# Side-chain substitutions in a minibinder against a DUF302 protein

The target is a DUF302 domain-containing protein from Alphaproteobacteria.

Target sequence: MRTAHDIHELIARALHEKELQRQREARLLAEEVEARRVFLQAARAVFTHVIMPEMERFGGILHQARMRPTVSDTGAFYLPGSSDASLVAKFALPLLRDTVSLPLSVSFEAVFPVGMAIYYGDAEAAHAGDKAAIEEVPLEDVTRDLVEDHLVRVLENHLHEL

Starting minibinder sequence: MTAPELYLRLFSRLYRIYRAADIDSEEEYQAKLRIFRRILYREFREYKRENPDLTEEQIDDYWEIFRREMRRAFERRRARR

Here is the predicted structure of the unmutated complex.
Amino acid sequence: MRTAHDIHELIARALHEKELQRQREARLLAEEVEARRVFLQAARAVFTHVIMPEMERFGGILHQARMRPTVSDTGAFYLPGSSDASLVAKFALPLLRDTVSLPLSVSFEAVFPVGMAIYYGDAEAAHAGDKAAIEEVPLEDVTRDLVEDHLVRVLENHLHEL
Amino acid sequence: MTAPELYLRLFSRLYRIYRAADIDSEEEYQAKLRIFRRILYREFREYKRENPDLTEEQIDDYWEIFRREMRRAFERRRARR
Repeated sequence: MRTAHDIHELIARALHEKELQRQREARLLAEEVEARRVFLQAARAVFTHVIMPEMERFGGILHQARMRPTVSDTGAFYLPGSSDASLVAKFALPLLRDTVSLPLSVSFEAVFPVGMAIYYGDAEAAHAGDKAAIEEVPLEDVTRDLVEDHLVRVLENHLHEL
Repeated sequence: MTAPELYLRLFSRLYRIYRAADIDSEEEYQAKLRIFRRILYREFREYKRENPDLTEEQIDDYWEIFRREMRRAFERRRARR
């Protein structure tokens, strides 16, 4: 038989444990938010110093050849199920006159905490989970050569569709 | 280097190992997690020796965040099958 004192002690202990759990969840959330902030800062640096300069350089060369590349950065749209602060850079070449069988765009999307997701598609961006030519690399592995390799593939696809 | 930066470096390195192993089963996944937990705690405890403001509770939190994100990655890969 439990006394009233024993029941009060049980209640007090349970309430204390719930408060400790609430404090733990709040700390966990704050730490995740900070890790996400640091990730996004690093991802923005990769976009600014690696991806965009290479897309603009390559695009400029193709523009001089009258191929009308498009380069866009920052999330022009939010994909359902992706992170809230997704950063996307996209390089695309237009259809000439026919329907396409090969993708004419490549997109780089920052995916916390994995790194950079790379996908191919049409004018609409696909999210990182798409099976249609997904590659995922750590942010530190995103080099100008890696970006160029993917841009060359888009160019090869375009030339094949001529 | 800050604690979130250490976390992100560890995640990047261990995720690359996880991807290379091409794991499909829950058993293999749990085996890899056990190894990753040992590595993460070792690295954060070494960091703590030079950064005494970091608490053991915070290291536990970083492990929980790591475990949650790795689980999401595992489920995403299985869903693509």

Every structure and every effect on binding described here is estimated by computation, not measured.

## 1. F11H

Benchmarked against the starting design, the F11H variant ranks far lower for predicted binding. F11, in the binder's first helix, rests against target P113 and V114, whereas with histidine the complex cannot be modelled reliably. A smaller, more polar ring probably suits these nonpolar neighbours poorly.

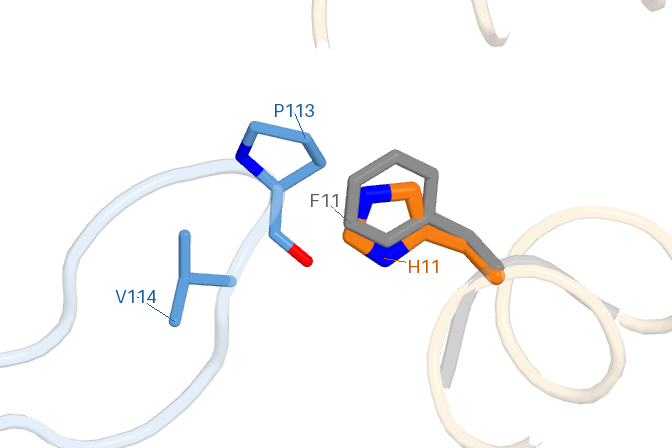
F11H beside target P113 and V114, with the old side chain in gray, the new one in orange and target residues in blue. Dashes in these pictures mark polar contacts in a single prediction; the discussion ignores those that don't recur across predictions.

## 2. R72G

The R72G substitution is classed as reducing predicted affinity. R72, in the binder's third helix, only grazes target E32, and glycine makes no lasting contact. So faint a contact explains little, although glycine may also loosen the helix.

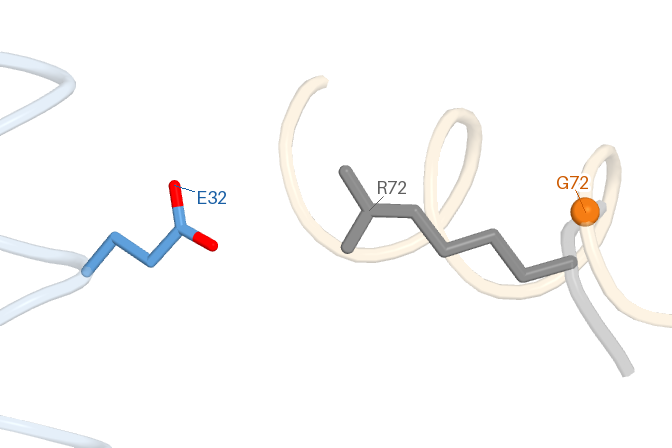
R72G shown with target E32.

## 3. L8G

L8G is predicted to give a much worse binder. The first-helix leucine lies against target V38 and F39, and without it no dependable binding arrangement emerges. Removing the side chain presumably leaves this hydrophobic patch uncovered.

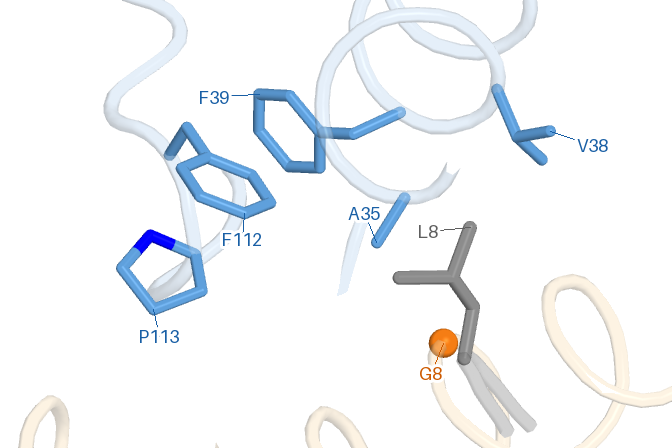
L8G among target A35, V38, F39, F112 and P113.

## 4. E5R

Once E5R is introduced, the modelled interaction weakens sharply. E5, early in the binder's first helix, merely brushes target V38, yet the variant cannot be placed with confidence. The contacts do not explain this loss, though the charge reversal may contribute.

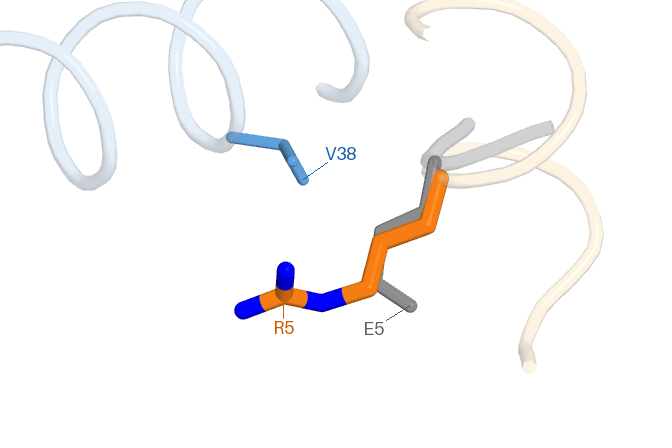
E5R near target V38, with the variant overlaid on the earlier design's pose.

## 5. F11A

Compared with the starting design, still the best so far, F11A ranks far lower in computed binding. The ring that met target P113 and V114 is gone, and the binding geometry becomes uncertain. Alanine is nonpolar and favors helices, so the likely problem is its small size.

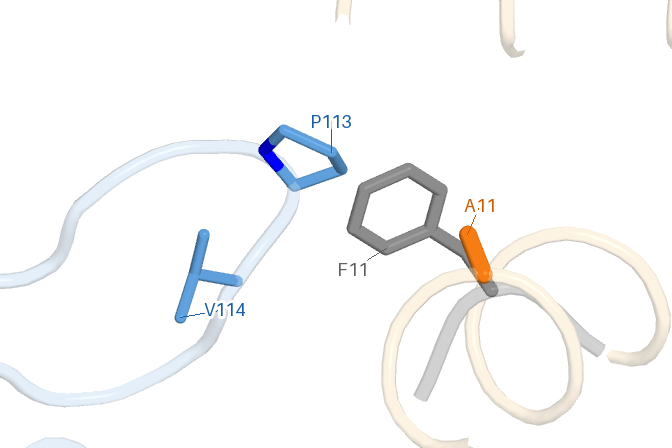
F11A beside target P113 and V114.

## 6. S12A

The prediction classifies S12A as affinity-enhancing. In the binder's first helix, S12 hydrogen-bonds to target E140, while alanine instead sits against target P138. A hydrogen bond may be worth little when water can supply an equivalent, so a small nonpolar contact and a steadier helix plausibly outweigh it. S12A is carried forward.

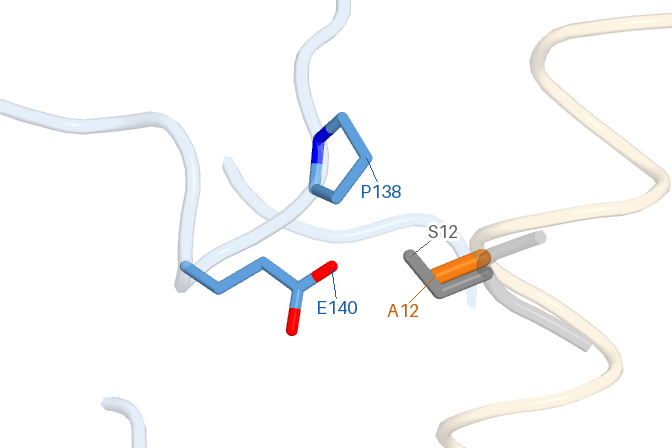
S12A shown with target P138 and E140.

## 7. F11V

F11V is expected to bind far worse than the best design so far. Where phenylalanine covered target P113 and V114, valine yields no trustworthy complex. Hydrophobicity alone seems insufficient, as this short, branched side chain probably lacks the ring's reach.

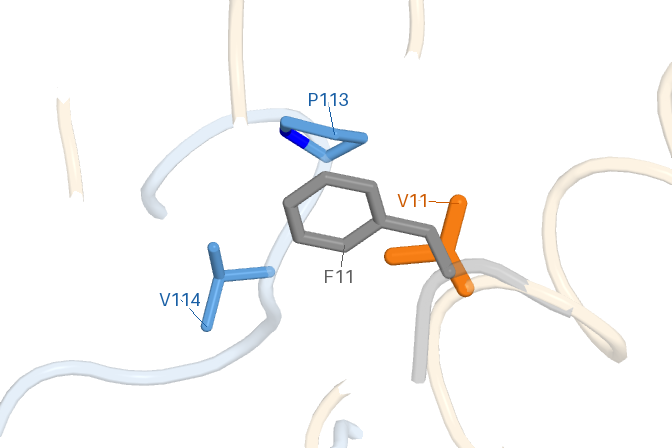
F11V next to target P113 and V114.

## 8. Y7D

With Y7D in place, the predicted interaction becomes much weaker. The binder's first-helix Y7 has only marginal contact with target A35 and P113, and the aspartate variant has no clear bound position. Those contacts hardly account for the loss. Perhaps the ring supports the binder's fold, or a charge is costly beside this nonpolar surface.

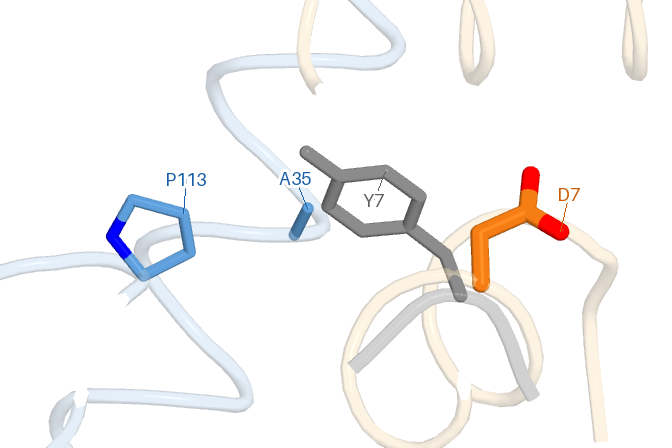
Y7D near target A35 and P113, with the variant superimposed on the earlier design's pose.

## 9. R19K

Set against the best design so far, the R19K variant ranks higher for predicted binding. R19, in the binder's first helix, lies against target E136 and forms a salt bridge with it. Lysine instead pairs with target E135 and hydrogen-bonds to the backbone of E136, while binder R76 gains a salt bridge to that same E136.

The positive charge is conserved, so the benefit may come from sharing the target's acidic side chains more effectively among the binder's basic ones. R19K is carried forward alongside S12A.

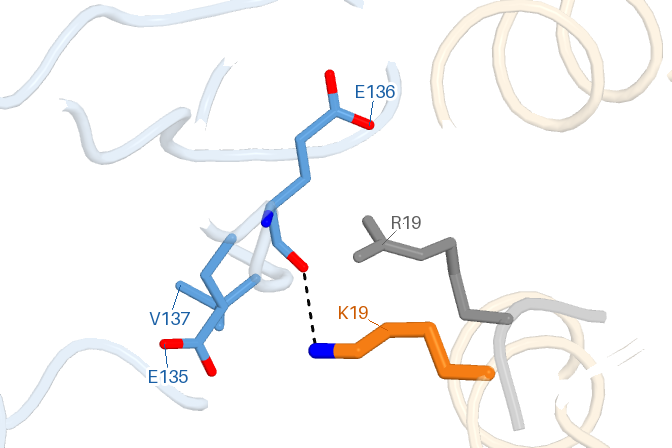
R19K beside target E135, E136 and V137.

## 10. A12K

A12K is classed as strongly reducing computed affinity. Binder A12 fits against target P138, whereas lysine leaves the complex poorly defined. Although target E140 offers an opposite charge nearby, the results for serine, alanine and lysine together suggest room for only a small residue.

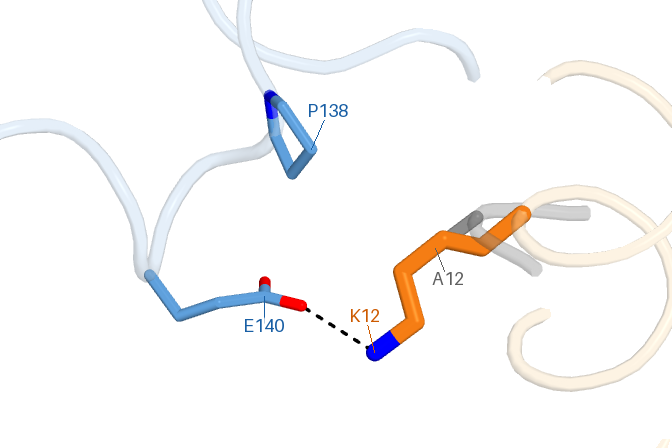
A12K shown with target P138 and E140.

## 11. Y15I

The modelling marks Y15I as a much poorer binder. From the binder's first helix, Y15 spans target V114, E136 and P138 and hydrogen-bonds to E136. The isoleucine variant has no reliable placement, probably because it lacks both the broad ring and the hydroxyl.

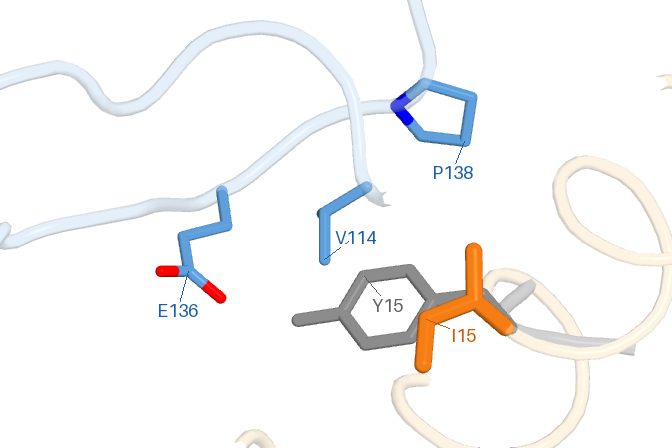
Y15I with target V114, E136 and P138, the variant laid over the earlier design's pose.

## 12. D61E

Once D61E is made, the computed interaction weakens greatly. D61, in the binder's third helix, forms a salt bridge with target R27 and touches L28 and E31, despite sharing the latter's negative charge. Glutamate gives no convincing bound structure. Since the charge is unchanged, its extra methylene may spoil the salt bridge's geometry or worsen the repulsion.

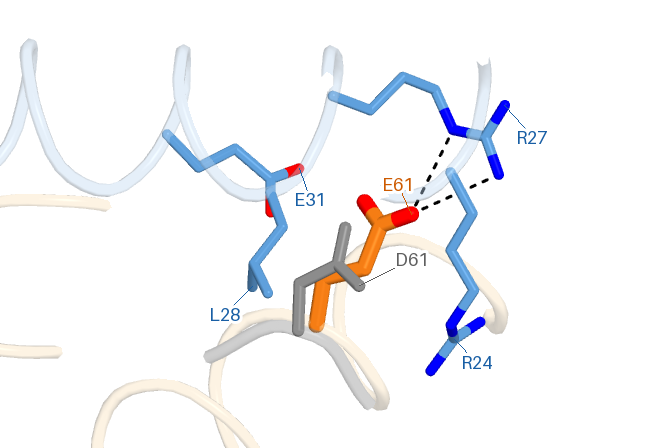
D61E among target R24, R27, L28 and E31.

## 13. R72V

Relative to the best design so far, R72V ranks far lower for modelled binding. In that design, binder R72 sits near the similarly charged target R36. Valine removes the apparent repulsion but makes no persistent contact. Elsewhere, binder Y15 loses its packing against target E136, as does binder R80 against target A132.

Valine, like glycine, favors helices less than arginine does, so both substitutions may unsettle the third helix. They are made in different designs, which prevents a direct comparison of their costs.

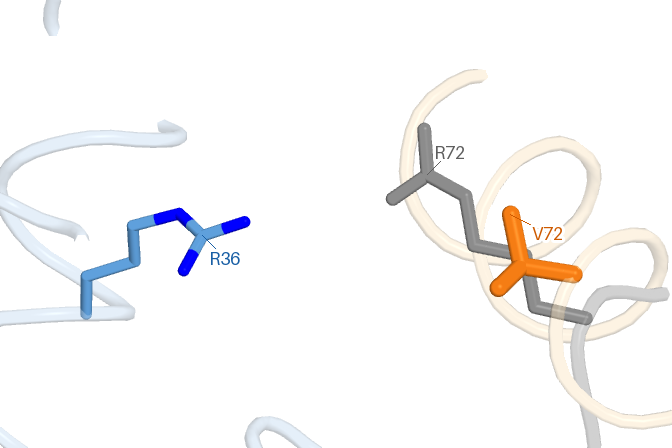
R72V shown with target R36.

## 14. Y15R

Y15R falls into the class of large predicted affinity losses. The binder's tyrosine covers target V114, E136 and P138, and with arginine the binding mode is unresolved. Arginine could in principle pair with the glutamate, but this result and Y15I both suggest that the site depends on tyrosine's shape and hydrogen bond.

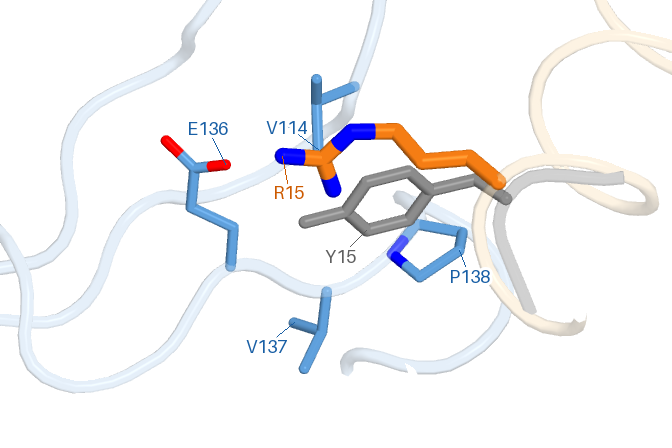
Y15R with target V114, E136, V137 and P138, the variant overlaid on the earlier design's pose.

## 15. L8K

L8K is expected to make a far weaker binder. It replaces the leucine that meets target V38 and F39, and no credible complex results. Glycine removes the bulk here and lysine adds a charge, so both outcomes point to a need for a substantial nonpolar side chain.

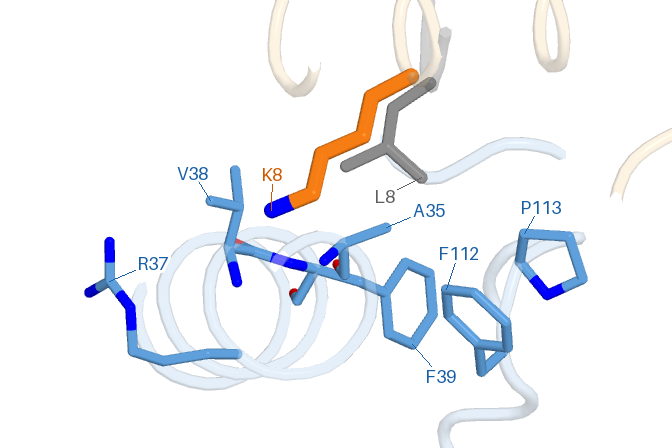
L8K among target A35, R37, V38, F39, F112 and P113, the variant superimposed on the earlier design's pose.

## The resulting design

The best design overall carries S12A and R19K, and its predicted binding is far better than that of the starting design.

Final sequence: MTAPELYLRLFARLYRIYKAADIDSEEEYQAKLRIFRRILYREFREYKRENPDLTEEQIDDYWEIFRREMRRAFERRRARR

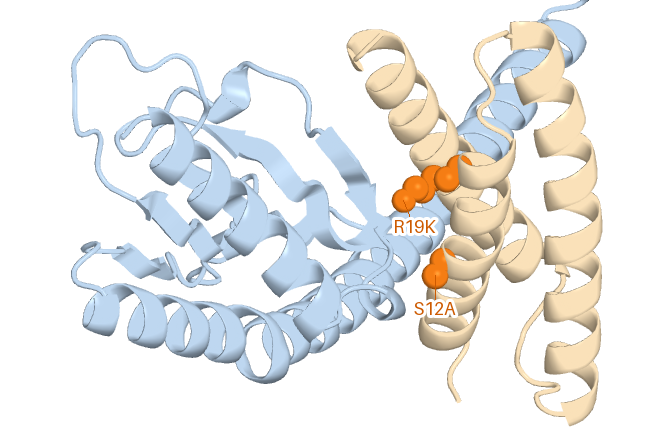
The whole final complex, with the target in pale blue, the binder in pale orange and the side chains changed by S12A and R19K as orange spheres.

## What this target wants from a binder

The predictions favor a first helix with a nonpolar centre: leucine at binder position 8 against target V38 and F39, phenylalanine at 11 against P113 and V114, a small alanine at 12 against P138, and tyrosine at 15 across V114, E136 and P138.

Beside this centre, they favor basic side chains facing the target's acidic stretch. In the confidently modelled final complex, binder K19 pairs with target E135, binder R16 with E140 and D141, and binder R76 and R80 with E136, although only position 19 is tested by substitution. On the third helix, aspartate is preferred to glutamate at 61, opposite target R27.

The predictions argue against shrinking the side chains at binder positions 8 and 11, replacing the rings at 7, 11 and 15, putting lysine at 8 or 12, reversing the charge at 5, or placing poor helix formers at 72. As positions 5, 7 and 72 show, a residue with little target contact is not necessarily free to change.